Researcher: The target is the carboxymuconolactone decarboxylase-like domain-containing protein from Clostridia: MDFKEMMENFKKENGEIPKPLELLGQLDESLVVNHMTDMMFTYSKEAIPQKYKVLIALSAAIALGSQPCILNYTMRAKMAGASVQEIMEAFAIAKFSKAGTTLSSSLPALEWLVNNK

The starting nanobody, numbered sequentially, is: QVQLQESGGGLVQAGGSLRLSCAASGTISSFDDVGWYRQAPGKERELVASIVPGDSTYYADSVKGRFTISRDNAKNTVYLQMNSLKPEDTAVYYCAVLKWYGLGDYPAKLYWGQGTQVTVSS

Computed backbone of the complex, before any changes:
């Protein structure tokens, strides 16, 4: 599918083109086409069932702190059959992973304090 | 905008079958999530069956083996084949389409149909 076909489909479906696609397409159409193609490729992989693939994406979004991504992937996880409990576990894993990073990034300060009372 | 219209509901005897159809006015692509929800009187709406990217399907435990979701993207139509119907399947059934464009923080959009009544008599 080329860029023009993609934008026509967006207009038909939504009455407008999403602003990020519009602006990026004005600068480099190939980046829009490649992004959408990569999305289809990514979700076509079969080793991880789709429910868990979306839960992984949700955990990544939580760790990155993107509120719209977190909402989008939560909705997609529910559509893929994830329970509230499974979604909360993805949240817990992401939160704990981020906490571990906080601990390790503090190490120089902790070492200084130990050596300087 | 995607507009969704369900059809194929009605009154059926326990053990019978119905096939629900959901016609979409906009394009349904292979990376959209499509599904059927139901809501019985006094209960919360629940996801019954879905197809998500990669043709991965989900079925609620209460309908596994009895219901089959399918879609025909050329006709922009989603189907729910309901076999071996039970009185507890009585509900309004809603078609749903979740459009997600793969753009980080761009909001996904969940579209709902108007619903079709399914009544299963004992």
């Amino acid at each position: 599918m080329d860029f023009k076909e993609m934008m026509e489909n967006f207009k038909k479906e939504n009455g407008e083109i999403p602003k990020p696609l519009e602006l990026l397409g004005q600068l480099d159409e190939s980046l829009v086409v490649n992004h959408m193609t990569d999305m289809m490729f990514t979700y076509s992989k079969e080793a991880i069932p789709q429910k868990y693939k979306v839960l992984i994406a949700l955990s990544a979004a939580i760790a990155l702190g993107s509120q719209p991504c977190i909402l989008n992937y939560t909705m997609r996880a529910k559509m893929a059959g994830a329970s509230v409990q499974e979604i909360m576990e993805a949240f817990a894993i992401a939160k704990f992973s981020k906490a571990g990073t906080t601990l390790s990034s503090s190490l120089p300060a902790l070492e200084w304090l130990v050596n300087n009372k | 905008q995607v507009q969704l219209q369900e059809s194929g509901g009605g009154l059926v005897q326990a053990g019978g079958s119905l096939r629900l159809s959901c016609a979409a006015s906009g394009t349904i692509s292979s990376f959209d999530d499509v599904g059927w929800y139901r809501q019985a009187p006094g209960k919360e709406r629940e996801l019954v069956a879905s197809i998500v990217p990669g043709d991965s399907t989900y079925y609620a435990d209460s309908v596994k083996g009895r219901f089959t979701i399918s879609r025909d993207n050329a006709k922009n139509t989603v189907y729910l084949q309901m076999n071996s119907l039970k009185p507890e399947d009585t509900a309004v059934y809603y078609c749903a389409v979740l459009k997600w464009y793969g753009l980080g923080d761009y909001p996904a959009k969940l579209y709902w149909g108007q619903g079709t009544q399914v009544t299963v008599s004992s």

Every structure and binding effect here is predicted rather than measured.

What do P53->Q in CDR2 and A108->T in CDR3 do?

Modeller: The pair is predicted to be neutral. Position 53 trades a backbone hydrogen bond to target Q50 for packing on Y43 and a bond to R76. T108 adds a hydrogen bond to target N72. The starting design remains the template for further substitutions.

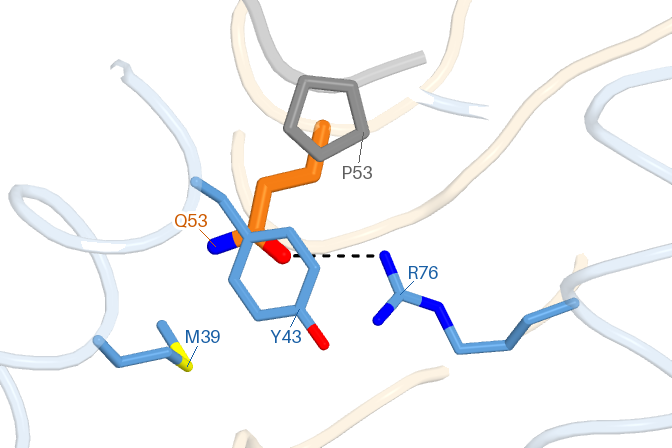
P53->Q near target M39, Y43 and R76, with the old side chain gray, the new orange and target residues blue. Each close-up shows one of several predicted models, with close polar atoms joined by dashes; the text follows the consensus of the predictions, so the two can differ.

Researcher: And L98->P with D105->S, both in CDR3?

Modeller: That variant comes out behind in the prediction. Leucine covers target M75, R76 and M79, whereas proline reaches only M79, and binder F31 loses target M39 and M40. S105 still touches target P68, so lost packing may be the cost.

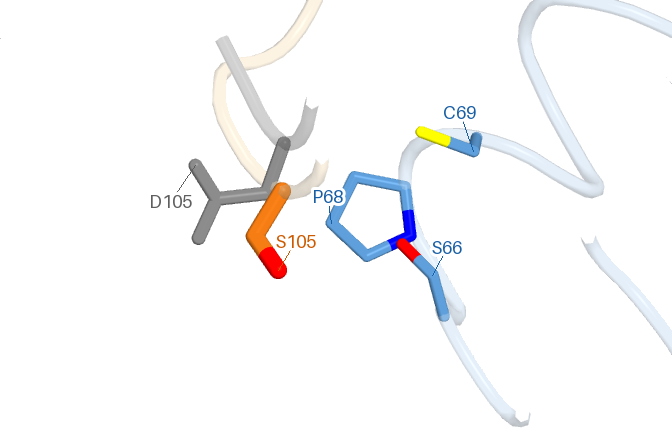
D105->S beside target S66, P68 and C69.

Researcher: What about T27->K in CDR1?

Modeller: It comes out level in the prediction. Like threonine, lysine rests against target E13, and no salt bridge appears despite their opposite charges.

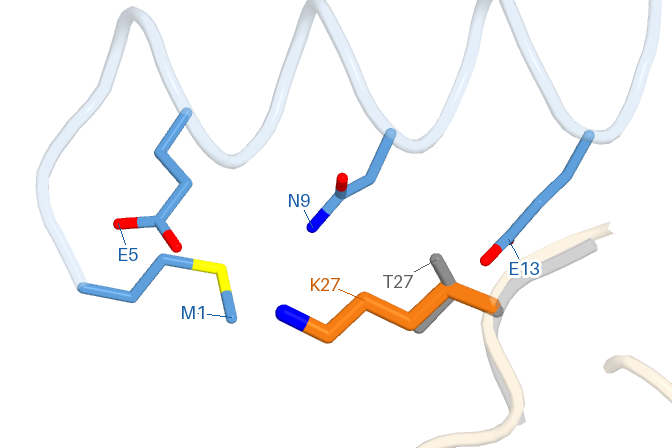
T27->K with target M1, E5, N9 and E13.

Researcher: How do W100->G and G104->D fare in CDR3?

Modeller: They are predicted to be deleterious. Glycine gives up tryptophan's packing on target M39, Y43 and R76, and binder G102 loses its backbone bond to target H35. D104 bonds to target N72 and Y73 and forms a salt bridge with R76, apparently without compensating.

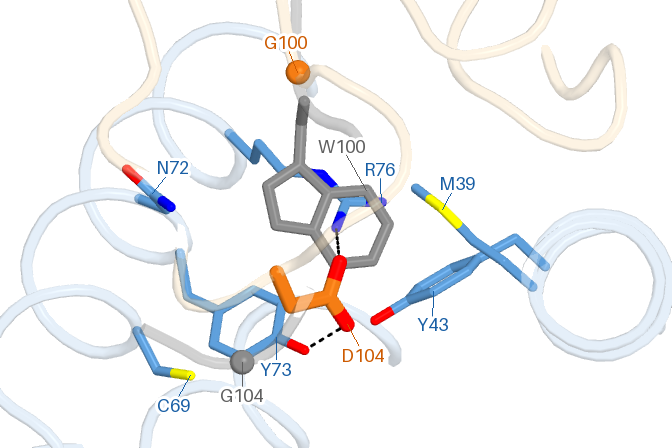
G104->D and W100->G among target M39, Y43, N72, Y73 and R76.

Researcher: Take D33->L in CDR1 with Y106->F in CDR3.

Modeller: The prediction puts this variant behind. Leucine packs on target R76 but cannot keep aspartate's salt bridge to it. F106 retains target P18 and the backbone bond to N72, exchanging P20 for F10 and N14. Either substitution could be responsible.

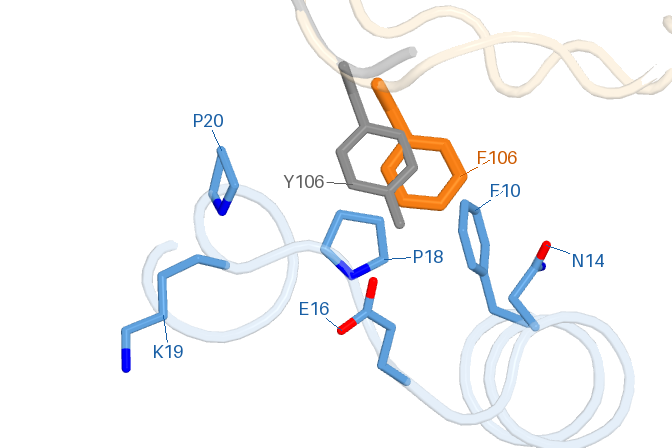
Y106->F near target F10, N14, P18 and P20.

Researcher: And Y58->F in CDR2?

Modeller: It is predicted to be neutral. Both rings lie against target A80 and G81, so the hydroxyl seems dispensable here.

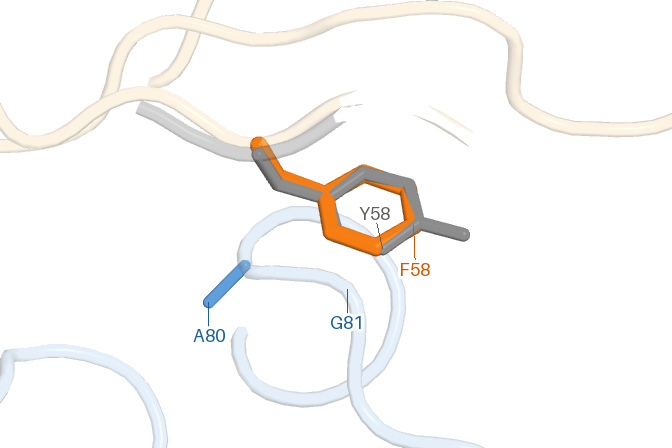
Y58->F against target A80 and G81.

Researcher: What does A108->L do alone?

Modeller: It comes out even in the prediction. Leucine keeps the contacts with target N72 and also reaches R76, while binder D32 ends up near the like charge of target E13. The template stays.

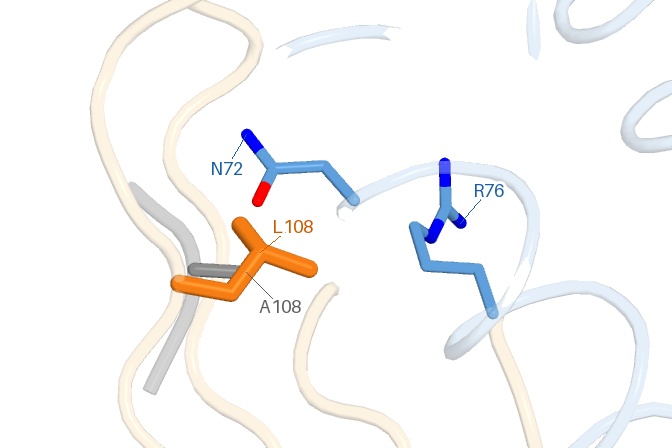
A108->L beside target N72 and R76.

Researcher: How about Y58->L with P107->N in CDR3?

Modeller: Together they are predicted to be deleterious. L58 holds target A80 but swaps G81 for Q50, while binder V52 loses A80 and binder P53 loses its bond to Q50. Position 107 only grazes the target either way. CDR2 may sit less well without the ring, or CDR3 may miss proline's rigidity.

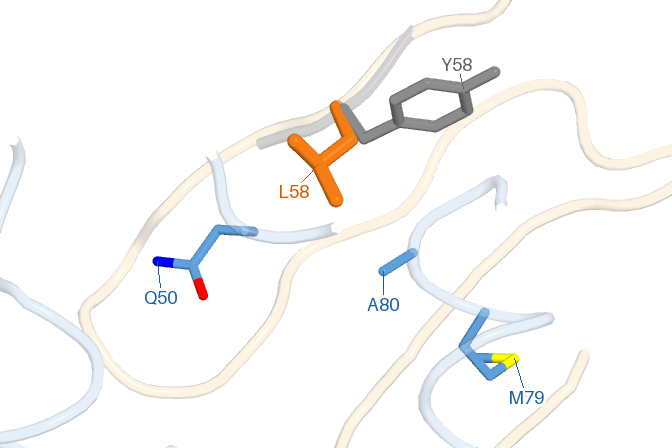
Y58->L near target Q50, M79 and A80, with the old binder laid onto the new pose.

Researcher: What happens with S29->Y in CDR1?

Modeller: It comes out ahead in the prediction and becomes the template. Serine has no lasting contact, but the longer tyrosine hydrogen-bonds to target N9, plausibly anchoring CDR1 to that helix. Binder T27 gains a backbone bond to target E13, although binder D33 loses its salt bridge.

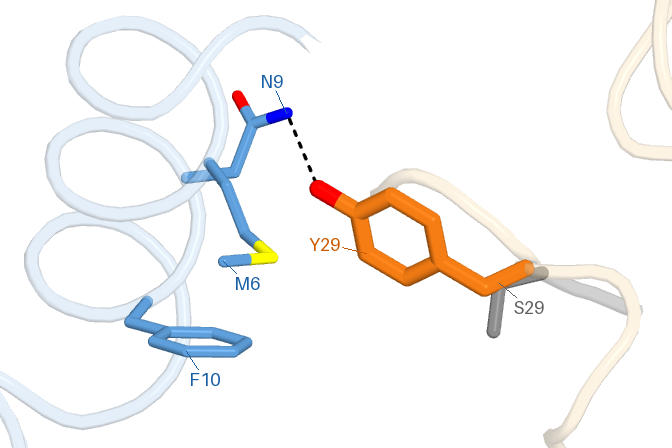
S29->Y with target M6, N9 and F10.

Researcher: And Y29->S together with Y106->I?

Modeller: This variant falls behind the new template in the prediction. Restoring serine removes the bond to target N9. Isoleucine keeps target P18 and the backbone bond to N72, but loses the hydrogen bond Y106 now makes to E16. Undoing Y29 could alone explain the result.

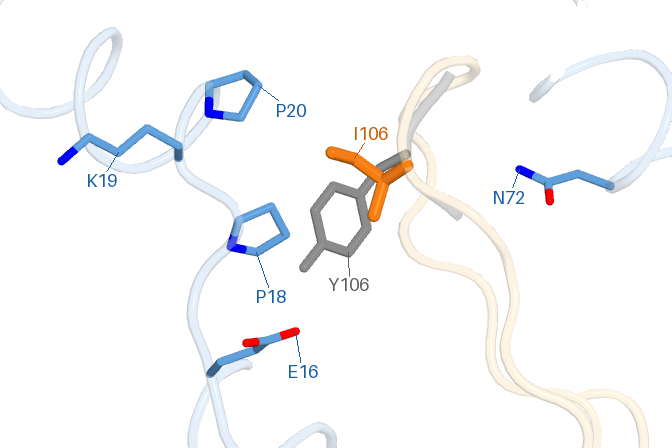
Y106->I near target E16, P18 and N72.

Researcher: What about K99->Y and Y106->W in CDR3?

Modeller: The combination is predicted to be neutral. Position 99 loses a salt bridge to target E13. Tryptophan, also an aromatic hydrogen-bond donor, keeps the bond to target E16 and spreads across P18, K19 and P20. The effects may cancel, or both may be small.

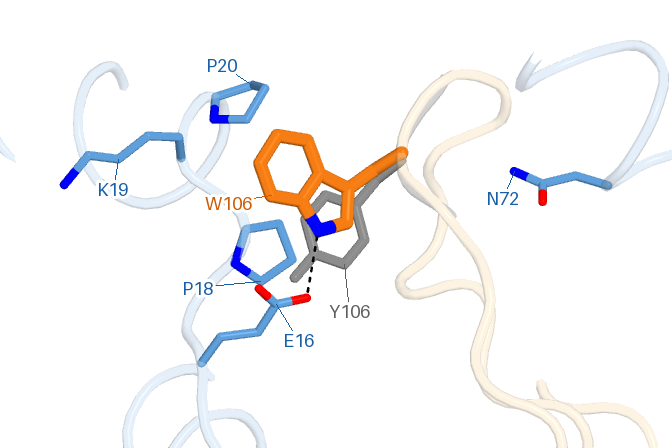
Y106->W along target E16, P18, K19 and P20.

Researcher: How does Y101->D with G104->D compare?

Modeller: It is predicted to be deleterious. D101 loses tyrosine's contacts with target N14 and puts a charge against nonpolar F10 and P18, probably a poor match. D104 bonds to target Y73, but glycine's backbone bond to C69 disappears.

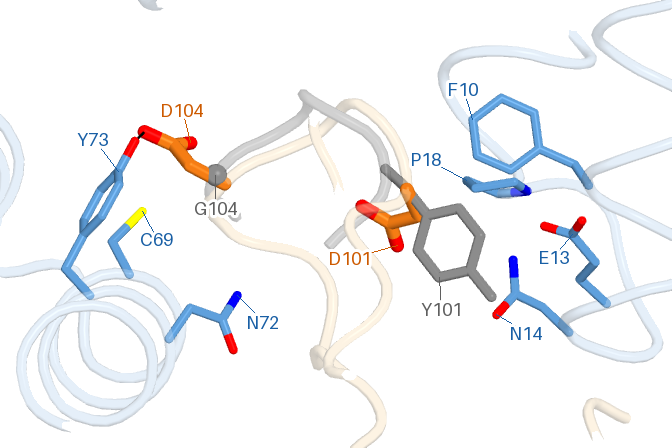
Y101->D and G104->D among target F10, N14, P18, C69 and Y73.

Researcher: Consider S50->L in CDR2 with A108->L.

Modeller: This pair is predicted to be beneficial and becomes the template. Position 50 exchanges its contacts with target M79, including a hydrogen bond, for packing on A80, and L108 reaches target M75. Binder Y29 now packs on target N9 and F10 instead of bonding to N9, and the D33 salt bridge returns. Added nonpolar contact may help. A108->L alone was predicted neutral, which hints at L50, but that was on another template.

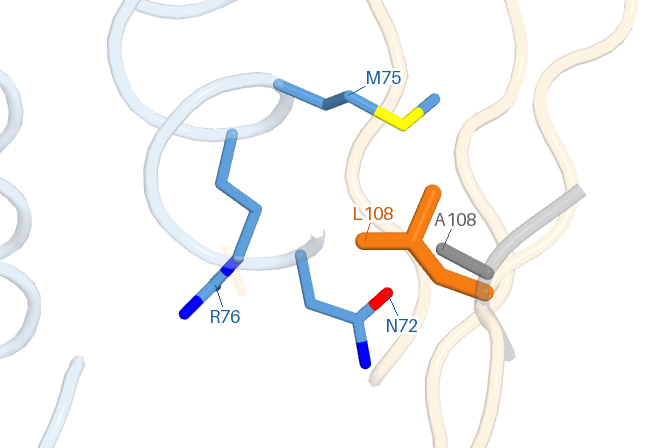
A108->L with target N72, M75 and R76.

Researcher: And W100->L with Y101->F?

Modeller: They come out ahead in the prediction, and both carry forward. L100 keeps target M39 and R76 but releases Y43 and Y73. F101 keeps target F10 and P18 and gains N14, leaving L21, H35 and M36. Lost contacts do not explain a gain. Perhaps the smaller side chains let neighbours settle, since binder Y29 bonds to target N9 again, and binder Y106 to target N14 and E16.

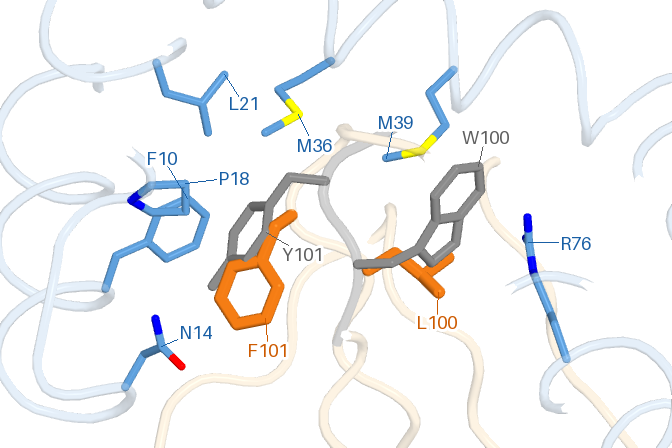
Y101->F and W100->L among target F10, N14, P18, M39 and R76.

Researcher: What do L50->P and Y106->R do?

Modeller: They are predicted to be strongly deleterious. Proline keeps target A80, loses Q50 and may distort the binder's strand. Arginine forms a salt bridge with target E16 but gives up the packing on E16 and P18 and the bond to N14. Their separate effects are unknown.

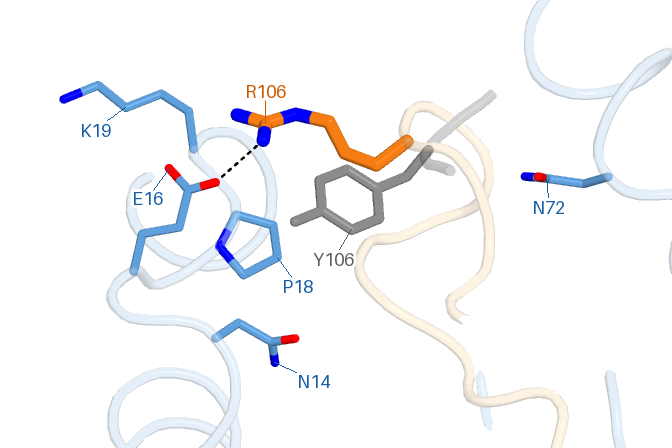
Y106->R near target N14, E16, P18 and N72.

Researcher: What about A96->Q and G102->K in CDR3?

Modeller: The prediction leaves them far behind. Q96 gains packing on target M79, but K102 loses glycine's backbone bond to target H35 and only brushes N72. The loop may need glycine's small size or flexibility there, though glutamine could also disturb its base.

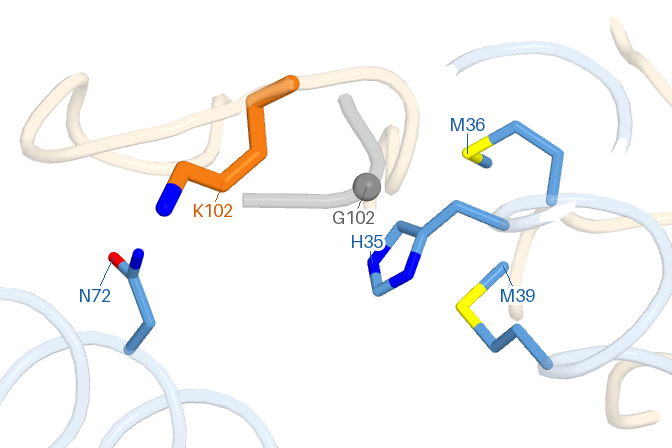
G102->K with target H35, M36, M39 and N72.

Researcher: And F31->D in CDR1 with Y106->F?

Modeller: This variant is predicted to be strongly deleterious. Binder F31 nestles among target M1, M6, F10, M36, M39 and M40, whereas aspartate touches only M39. Charge in that greasy patch is a likely cause, but F106 also loses the hydrogen bonds to target N14 and E16.

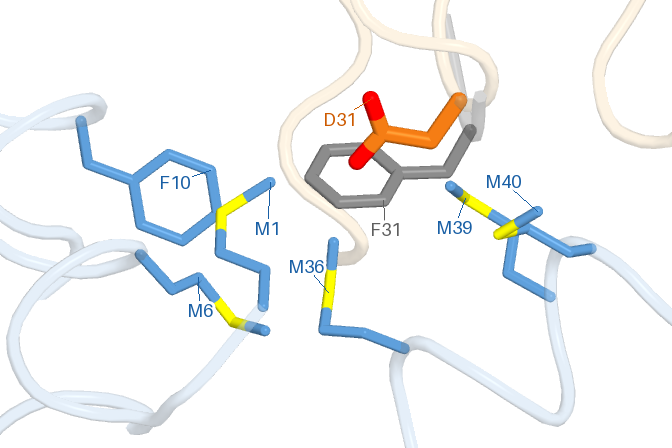
F31->D amid target M1, M6, F10, M36, M39 and M40.

Researcher: Which design is best overall?

Modeller: The one carrying S29->Y, S50->L, W100->L, Y101->F and A108->L. It comes out far ahead of the start in the prediction, with a confidently modelled interface.

Its sequence is: QVQLQESGGGLVQAGGSLRLSCAASGTIYSFDDVGWYRQAPGKERELVALIVPGDSTYYADSVKGRFTISRDNAKNTVYLQMNSLKPEDTAVYYCAVLKLFGLGDYPLKLYWGQGTQVTVSS

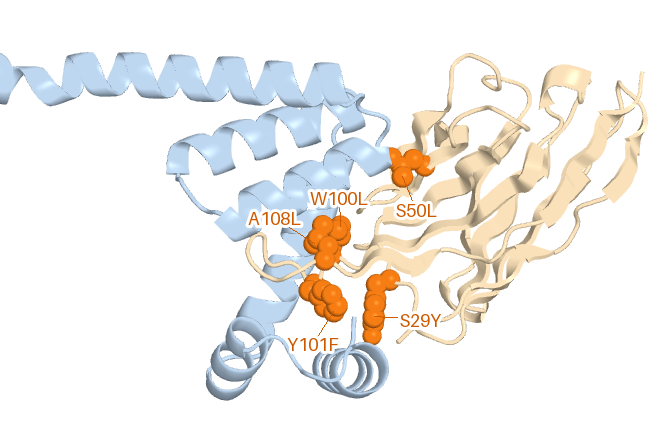
The final complex, target pale blue and binder pale orange, with side chains that differ from the start as orange spheres.

Researcher: What does this target want from a binder?

Modeller: The predictions favor nonpolar side chains on its methionine-rich helices, with hydrogen bonds around them. That means binder F31 in the patch around target M36, M39 and M40, an aromatic at 101 against target F10 and P18, and leucines at 98 and 100 against target R76, which also pairs with binder D33. The favored leucines at 50 and 108 meet target A80 and N72.

Tyrosine at 29, reaching target N9, has the clearest support because its predicted gain comes from a lone substitution. Position 106 appears to suit an aromatic hydrogen-bond donor facing target E16, and glycines at 102 and 104 accompany backbone bonds to target H35 and N72.

The predictions argue against charge at binder positions 31, 101, 102 or 104, proline at 50 or 98, and glycine at 100, although each of those warnings comes from paired substitutions.